# Designing a minibinder for a DUF1934 protein

The target is a DUF1934 domain-containing protein from Bacillaceae.

Target sequence: MQQNSEKVNITLKTVIYDMDSDEQETQEQSVAGEWIKKGDIDVLKYEEVIEEAGTIQNMITIRPERVSIRRTGAIQMNQQFQSGQKTENIYQHMHGNIHMETYSESITFTENTMPRMLEINYTMKLNGQLERKHQLKLQFSRRK

Starting binder: QKKKLSEAEKQAAMDLLLSMIQEFKKKVKGLGLSRKQKKSQFMSMLKEQFKDEENKAKLEYMIQMFKILFNYFFPFFSKR

A model of the two together, with the target as the first chain:
């Protein structure tokens, strides 16, 4: 079967609960992107333009047992999510490194219909500090 | 002469920066500041606290690390 990317609309809602301040933060955005389905793997690509930081390329890879979010451009990171597990990565920068710990409480990917929905509930720490709970909801559907 | 940070100095500066971010978040809780206002106020505070010439390399490191942290780890703040 020939593999081609399809145009999609991506809606991303993030709820962040700050353990230190008891504050909840919510972000929602919609962006045009590309979707590639290959066997049991879904790949989403989209761009973000961040004020004064420039363009960030996003690649989200959804596998049966794990999800990764890779961001490149003005920043570089590769965050891994595995349900019920702690994952670690090092965020490298010219001036230094940030150690990231991610504990994924749950990962759900609904793929039977459109829109497809990815939900990840996780906690994150930076260098063992700044612990926050994240609820990420991502939906995508074909563009016409 | 320009002073270079050792790895131990970078680690200490990073730990301090993260602690300062935690305190700043508590300090501005509920004030209704925009994301841009929070970035500007924290940056100003950082530059003021480390304005002495001997802190130049430390300040530069902390500014660069804050930009990374802010653009990735500080999503939009909403009012309560």
């Amino acid at each position: 079967m020939q593999q081609n990317s399809e145009k999609v609309n991506i809606t991303l809602k993030t709820v962040i609960y700050d353990m230190d301040s008891d504050e909840q933060e919510t972000q929602e955005q919609s962006v045009a992107g590309e979707w590639i389905k290959k066997g049991d793997i879904d790949v989403l690509k989209y761009e973000e333009v961040i004020e004064e930081a420039g363009t960030i390329q996003n690649m989200i890879t959804i596998r049966p047992e794990r999800v990764s979010i890779r961001r490149t451009g003005a920043i570089q990171m590769n965050q891994q999510f595995q349900s019920g597990q702690k994952t670690e990565n090092i965020y490298q920068h010219m001036h230094g490194n940030i150690h990231m710990e991610t504990y994924s409480e749950s990962i759900t990917f609904t793929e039977n219909t459109m829109p497809r929905m990815l939900e990840i509930n996780y906690t994150m720490k930076l260098n063992g500090q700044l612990e926050r709970k994240h609820q990420l909801k991502l939906q995508f559907s074909r563009r016409k | 002469q320009k002073k270079k940070l050792s790895e131990a100095e970078k680690q200490a500066a990073m730990d301090l920066l993260l602690s300062m971010i935690q305190e700043f978040k508590k300090k501005v809780k509920g004030l209704g500041l925009s994301r841009k206002q929070k970035k500007s106020q924290f940056m100003s505070m950082l530059k003021e606290q480390f304005k002495d010439e001997e802190n130049k390399a430390k300040l530069e490191y902390m500014i660069q690390m804050f930009k990374i942290l802010f653009n990735y780890f500080f999503p939009f703040f909403s009012k309560r």

All structures and binding outcomes here are computed, not measured.

## Helix 3 and the binder's loops

Assuming the binder acquires I68E, F74A, F76H and F77H, the complex is predicted to be about as stable as before. In helix 3, I68 lies against target Y91 and H93, whereas E68 leaves Y91 and hydrogen bonds to H93. The three phenylalanines, in the C-terminal loop, only graze the target, which may be why they are dispensable. The start remains the running best.

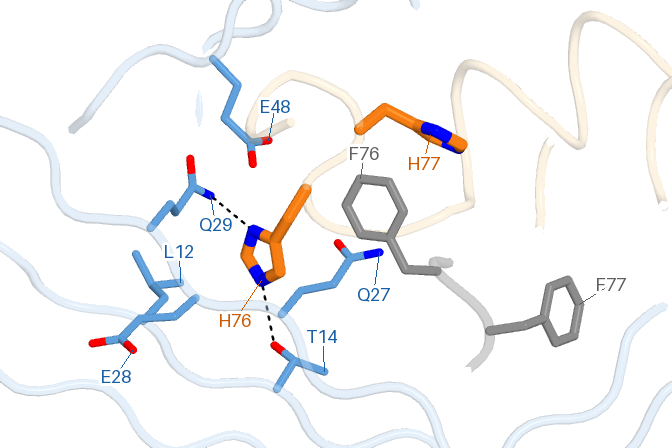
F76H and F77H near target Q27 and Q29, with the old binder laid onto the new pose, old side chains gray, new ones orange and target residues blue. In every panel, a dashed line is a polar contact in that particular model; the text counts only contacts that most of the models share.

K29L and P75H together: probable wash. In the loop after helix 1, position 29 exchanges target S21 for E23. H75 makes a backbone hydrogen bond to target R132 that P75 lacks, with no evident benefit.

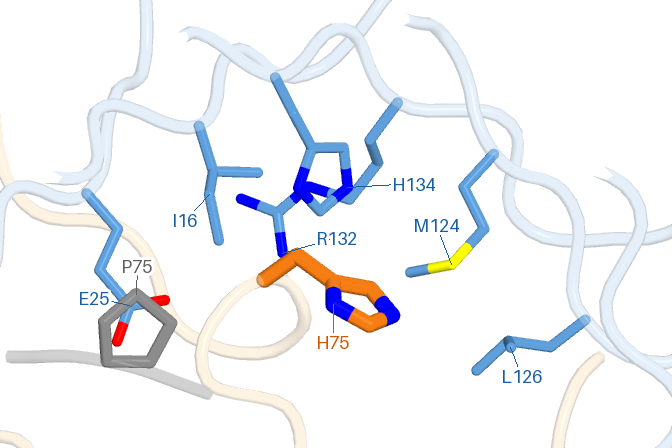
P75H near target E25 and R132, with the old binder laid onto the new pose.

If the binder is given S19Y, Y72F, F74Y and F77R, it is expected to bind much as before. Loop residue 72 keeps target Y91 but loses I75, while Y74 settles against target R132, so the changes may offset each other. Positions 19 and 77 stay peripheral.

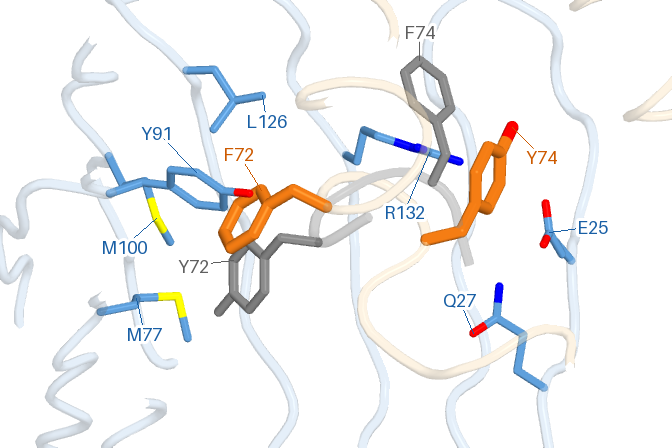
Y72F and F74Y beside target Y91 and R132.

With K29V and F76Y, the modelled complex is about equally stable. V29 rests on target S21 as the lysine does, and Y76 gives up only a faint contact with target Q27.

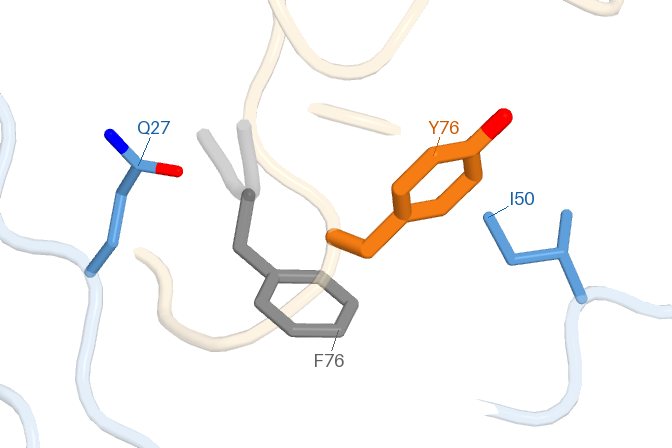
F76Y with target Q27 and I50.

K10S, I21V, K29T and Y72F: no predicted difference to speak of. In helix 1, the smaller V21 still reaches target L130, while S10 and T29 hardly engage. F72 moves from target Y91 toward I50, A53 and I56, keeping I75, which suggests that the ring has alternative nonpolar resting places.

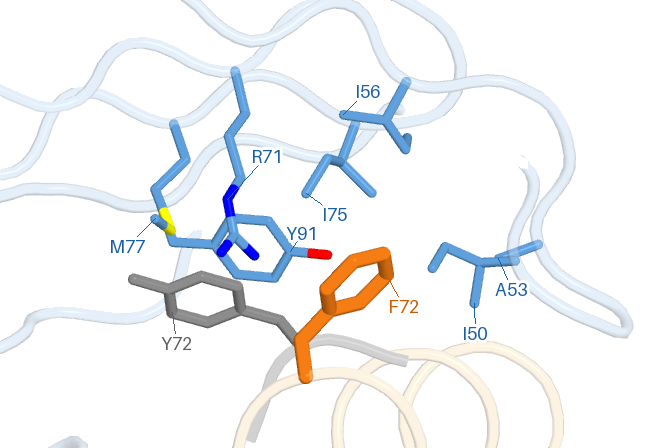
Y72F among target I50, A53, I56, I75 and Y91.

## Helix 1 at target D18

Given K25F and K39R, the binder is predicted to bind about the same. K25 forms a salt bridge with target D18 but also sits near the positive R132. F25 trades both for nonpolar contact with target L130, plausibly an even exchange, although binder Q22 also loses its hydrogen bond to target D20. Position 39, in helix 2, has no lasting contact.

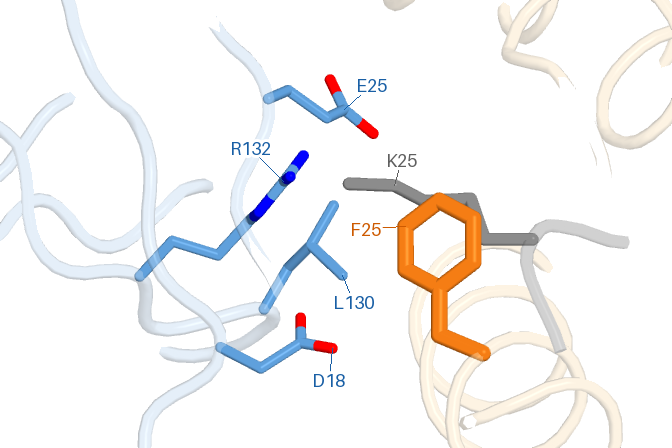
K25F near target D18, L130 and R132.

## The end of helix 3 and the C-terminal loop

Assuming the binder acquires N71F and Y72V, computed stability hardly changes. F71 lies against target I50 and E52, where the asparagine only brushes I50, and V72 keeps target I75 but loses Y91. The added ring may compensate for the removed one.

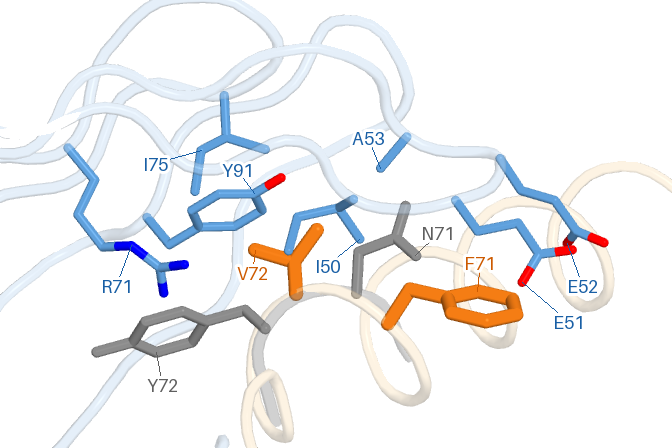
N71F and Y72V near target I50, E52, I75 and Y91.

I68V with F74P: predicted improvement. V68 retains the contacts with target Y91 and H93, and P74 skims target I16 and R71 instead of R132. Hydrogen bonds appear from binder Q64 to target H95 and from binder Y72 to the backbone of target A53. A smaller side chain and a stiffer loop may seat this region better, though neither mutation is tested alone. This mutant replaces the start as the running best.

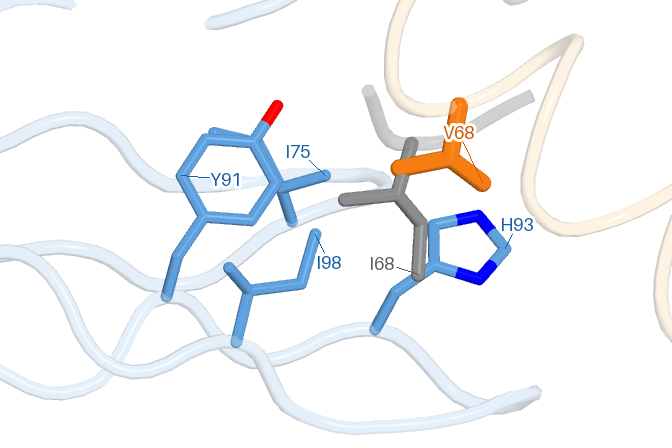
I68V beside target Y91 and H93.

If the running best is given Q11N, Y72E, F73I and F76I, its predicted binding stays about level. E72 loses most of the tyrosine's broad nonpolar contact but hydrogen bonds to target Y91 and H93. Position 73 moves from target M124 and L126 to Y91, and N11 and I76 engage little. The backbones of binder P74 and P75 gain hydrogen bonds to target R132, perhaps balancing the losses. The mutations are not kept.

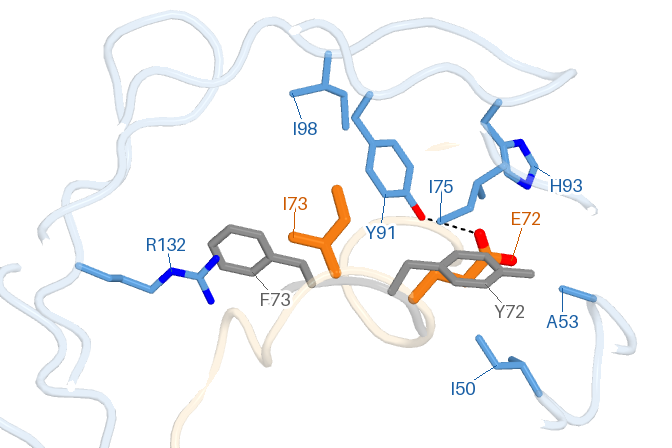
Y72E and F73I near target A53, Y91 and H93.

With L31Q, Q64K, F66L and F76I, the complex is predicted to be far more stable, and this becomes the running best. Unlike the phenylalanine, I76 lightly meets target D18, L126 and R132. Binder P74 and P75 gain backbone hydrogen bonds to R132, and binder K25 no longer crowds that arginine's charge. K64 stays on target H95 without its hydrogen bond, and positions 31 and 66 remain off the interface. Better loop seating may contribute, but the previous mutant has F76I and the same backbone bonds without a gain, so these contacts are an incomplete explanation.

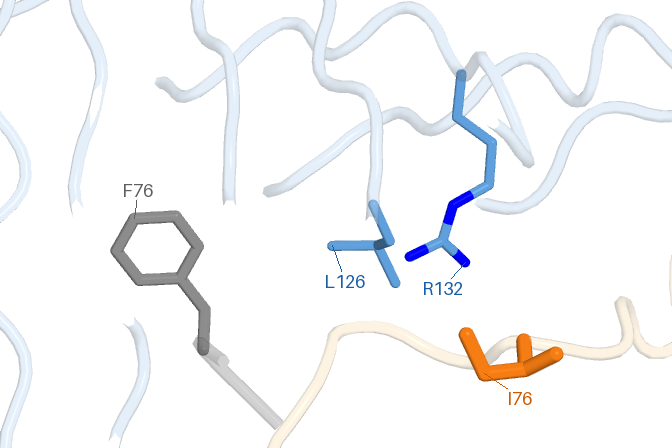
F76I near target L126 and R132, with the old binder laid onto the new pose.

K25L, M65L, K67Y and Y72M: severe predicted impairment. L25 loses the salt bridge to target D18, and L65 loses the methionine's hold on target H95, G96 and I98. M72 meets just target Y91 and L126, without the tyrosine's hydrogen bonds. Y67 reaches target E52, but the binder shifts, breaking the links from its D15 to target N127 and its R35 to target E25. Positions 25 and 72 tolerate other replacements, which casts suspicion on M65L without isolating it.

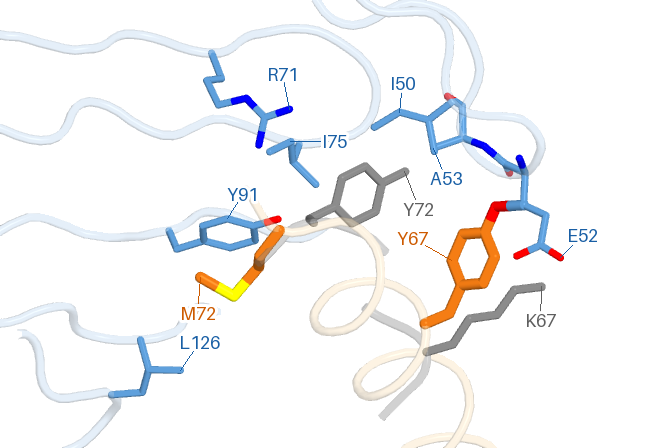
Y72M and K67Y near target E52, Y91 and L126.

## The acidic edge, target D18 to E25

Given Y72E and S78E, the binder is expected to bind worse. E72 forms a salt bridge with target R71 but sheds most of the ring's packing. In the binder's tail, S78 hydrogen bonds to target E23, whereas E78 puts negative charge beside both D18 and E23. Binder P74 also loses its bond to target R132. Since Y72E appears earlier in a neutral mutant, repulsion at 78 is a plausible cause.

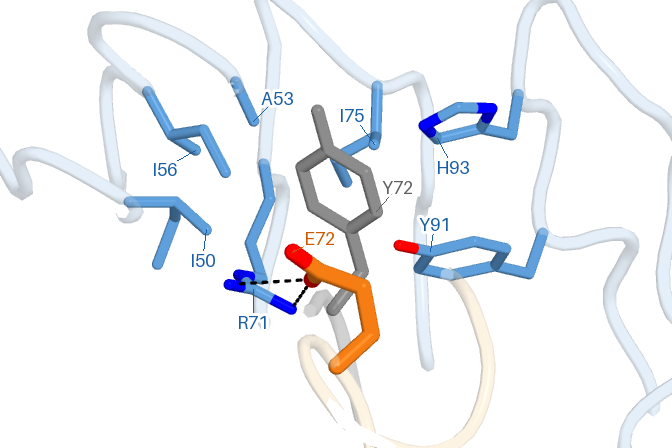
Y72E among target I50, R71 and Y91.

Assuming the binder acquires K58I and K79N, the modelled complex is roughly as stable as before. Position 58 lies off the interface. N79 keeps the hydrogen bond to target E25, which comes from its backbone and so needs no lysine.

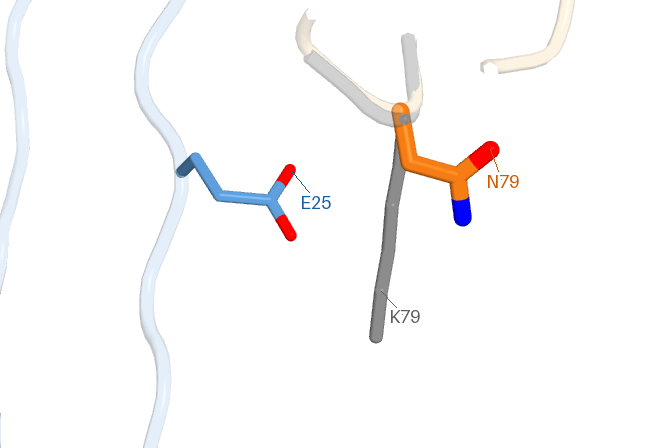
K79N beside target E25.

S19Q, K29N, K64D and K67R: a predicted wash. Q19 preserves the backbone bond to target Q129, N29 adds a hydrogen bond to the backbone of target S21, and R67 finds no steady partner. D64 still leans on target H95, suggesting that the charge at 64 matters little.

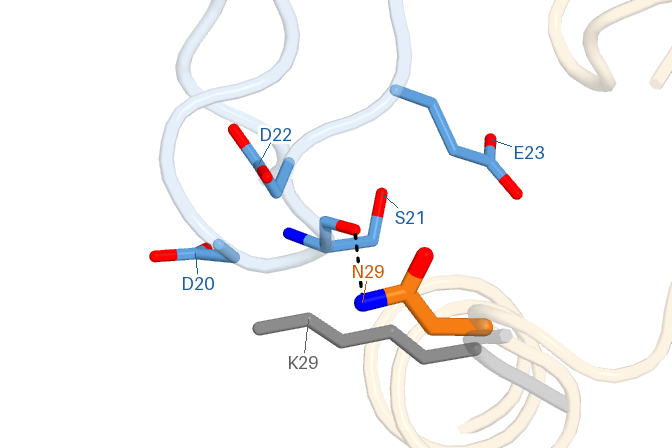
K29N near target D20, S21 and D22.

## Around target Y91, I98 and I50

If the binder is given M14L, F73Q, S78P and R80N, it is predicted to bind better, and all four carry forward. Q73 leaves the phenylalanine's site on target Y91, I98, M100 and L126 for I50, while binder Y72 moves away from I50 onto target M124 and L126. P78 fits against target D18 and E23 without adding charge. L14 has less contact with target I98 than the methionine, and N80 remains marginal. The gain may come from the rearranged loop as a whole.

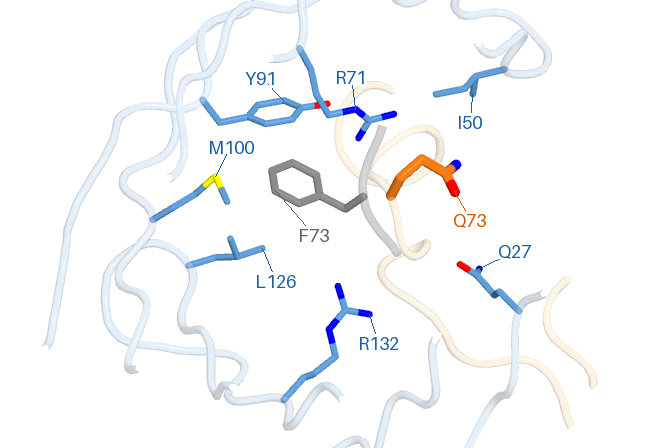
F73Q among target I50, Y91, M100 and L126.

With Y61F and Y72L, the complex is computed to be more stable, giving a new running best. L72 keeps target Y91 but gives up M124 and L126, and position 61 in helix 3 still only grazes target H95. Binder Q22 switches its hydrogen bond from the backbone of target L130 to D20, and binder K25 gains contact with L130. These small changes do not clearly explain the gain.

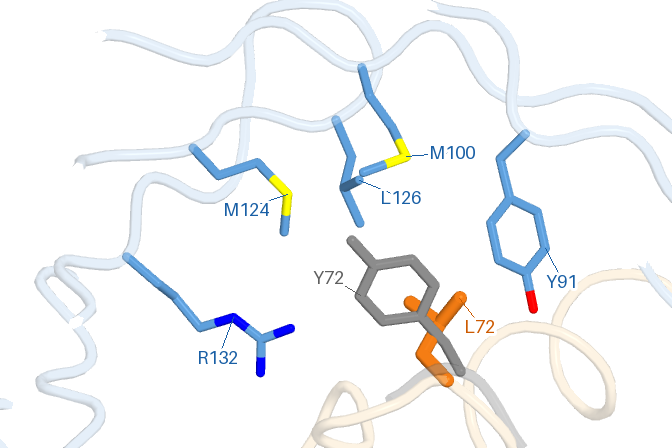
Y72L near target Y91, M124 and L126.

L14P with K38F: severe predicted impairment. The binder cannot be placed reliably, so its new contacts are unknown. L14 hardly touches the target, but proline there could disrupt helix 1, and phenylalanine cannot reproduce the salt bridge from K38 in helix 2 to target E23. Either or both may be responsible.

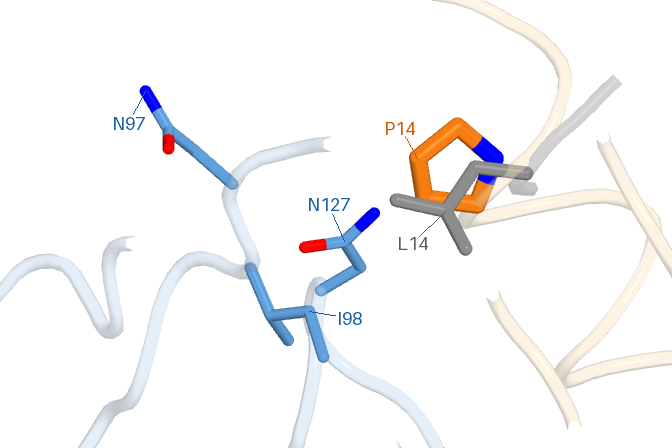
L14P near target N97, I98 and N127, with the mutant laid onto the earlier design's pose.

Given S19Y, K64N, N71K and Q73E, the binder is expected to bind worse. Positions 19, 64 and 71 keep their contacts with target Q129, H95 and, faintly, E52. E73 presses on target I50, and binder Q22 returns its hydrogen bond from target D20 to the L130 backbone. Placing a charge against nonpolar I50 may be costly, but the contacts leave the cause open.

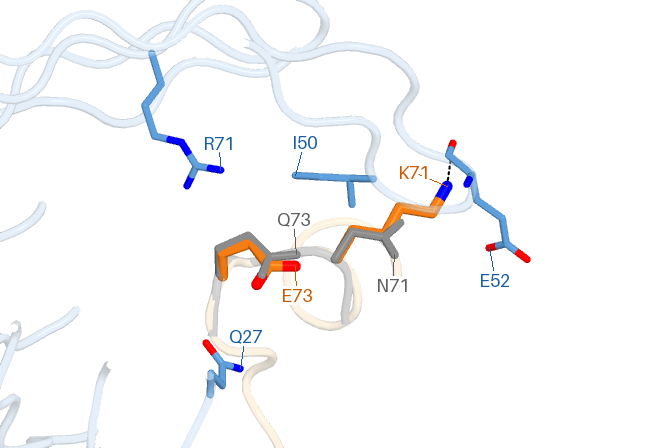
Q73E and N71K near target I50, E52 and R71.

## The whole interface

The best design overall is the mutant that adds Y61F and Y72L. It also carries M14L, L31Q, Q64K, F66L, I68V, F73Q, F74P, F76I, S78P and R80N. It is predicted to bind far better than the start, with a confidently modelled interface.

Final binder: QKKKLSEAEKQAALDLLLSMIQEFKKKVKGQGLSRKQKKSQFMSMLKEQFKDEENKAKLEFMIKMLKVLFNLQPPIFPKN

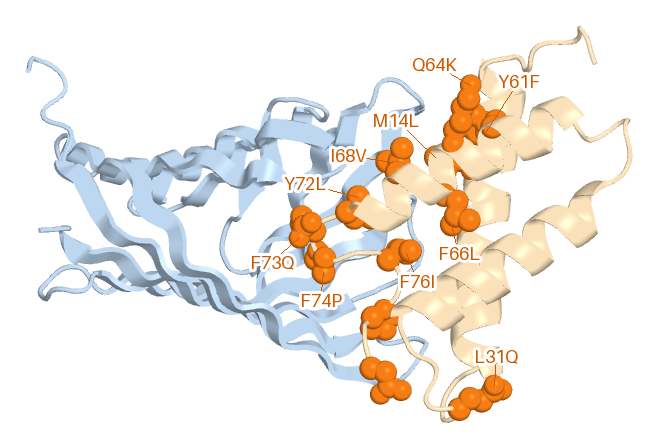
The final complex, with the target pale blue, the binder pale orange and side chains that differ from the start as orange spheres.

The predictions favor nonpolar side chains on two patches: binder L18 and I21 around target L130, and binder M65, V68 and L72 across target Y91, H93, H95 and I98. Position 72 need not be aromatic. In the following loop, the favored combination replaces phenylalanines with Q73, P74 and I76, and the backbone at 74 and 75 bonds to target R132. Because mutations arrive in groups, these individual preferences are inferences.

Along the target's acidic edge, the favored design pairs binder K25, K29, R35 and K38 with target D18, D22, E25 and E23 respectively, although 25 and 29 also accept uncharged residues. Polar binder residues D15 and Q22 hydrogen bond to target N127 and D20, and position 78 stays neutral. The predictions argue against proline at 14 together with loss of K38, against changing M65 together with K25 and Y72, and, tentatively, against glutamate at 73 or 78.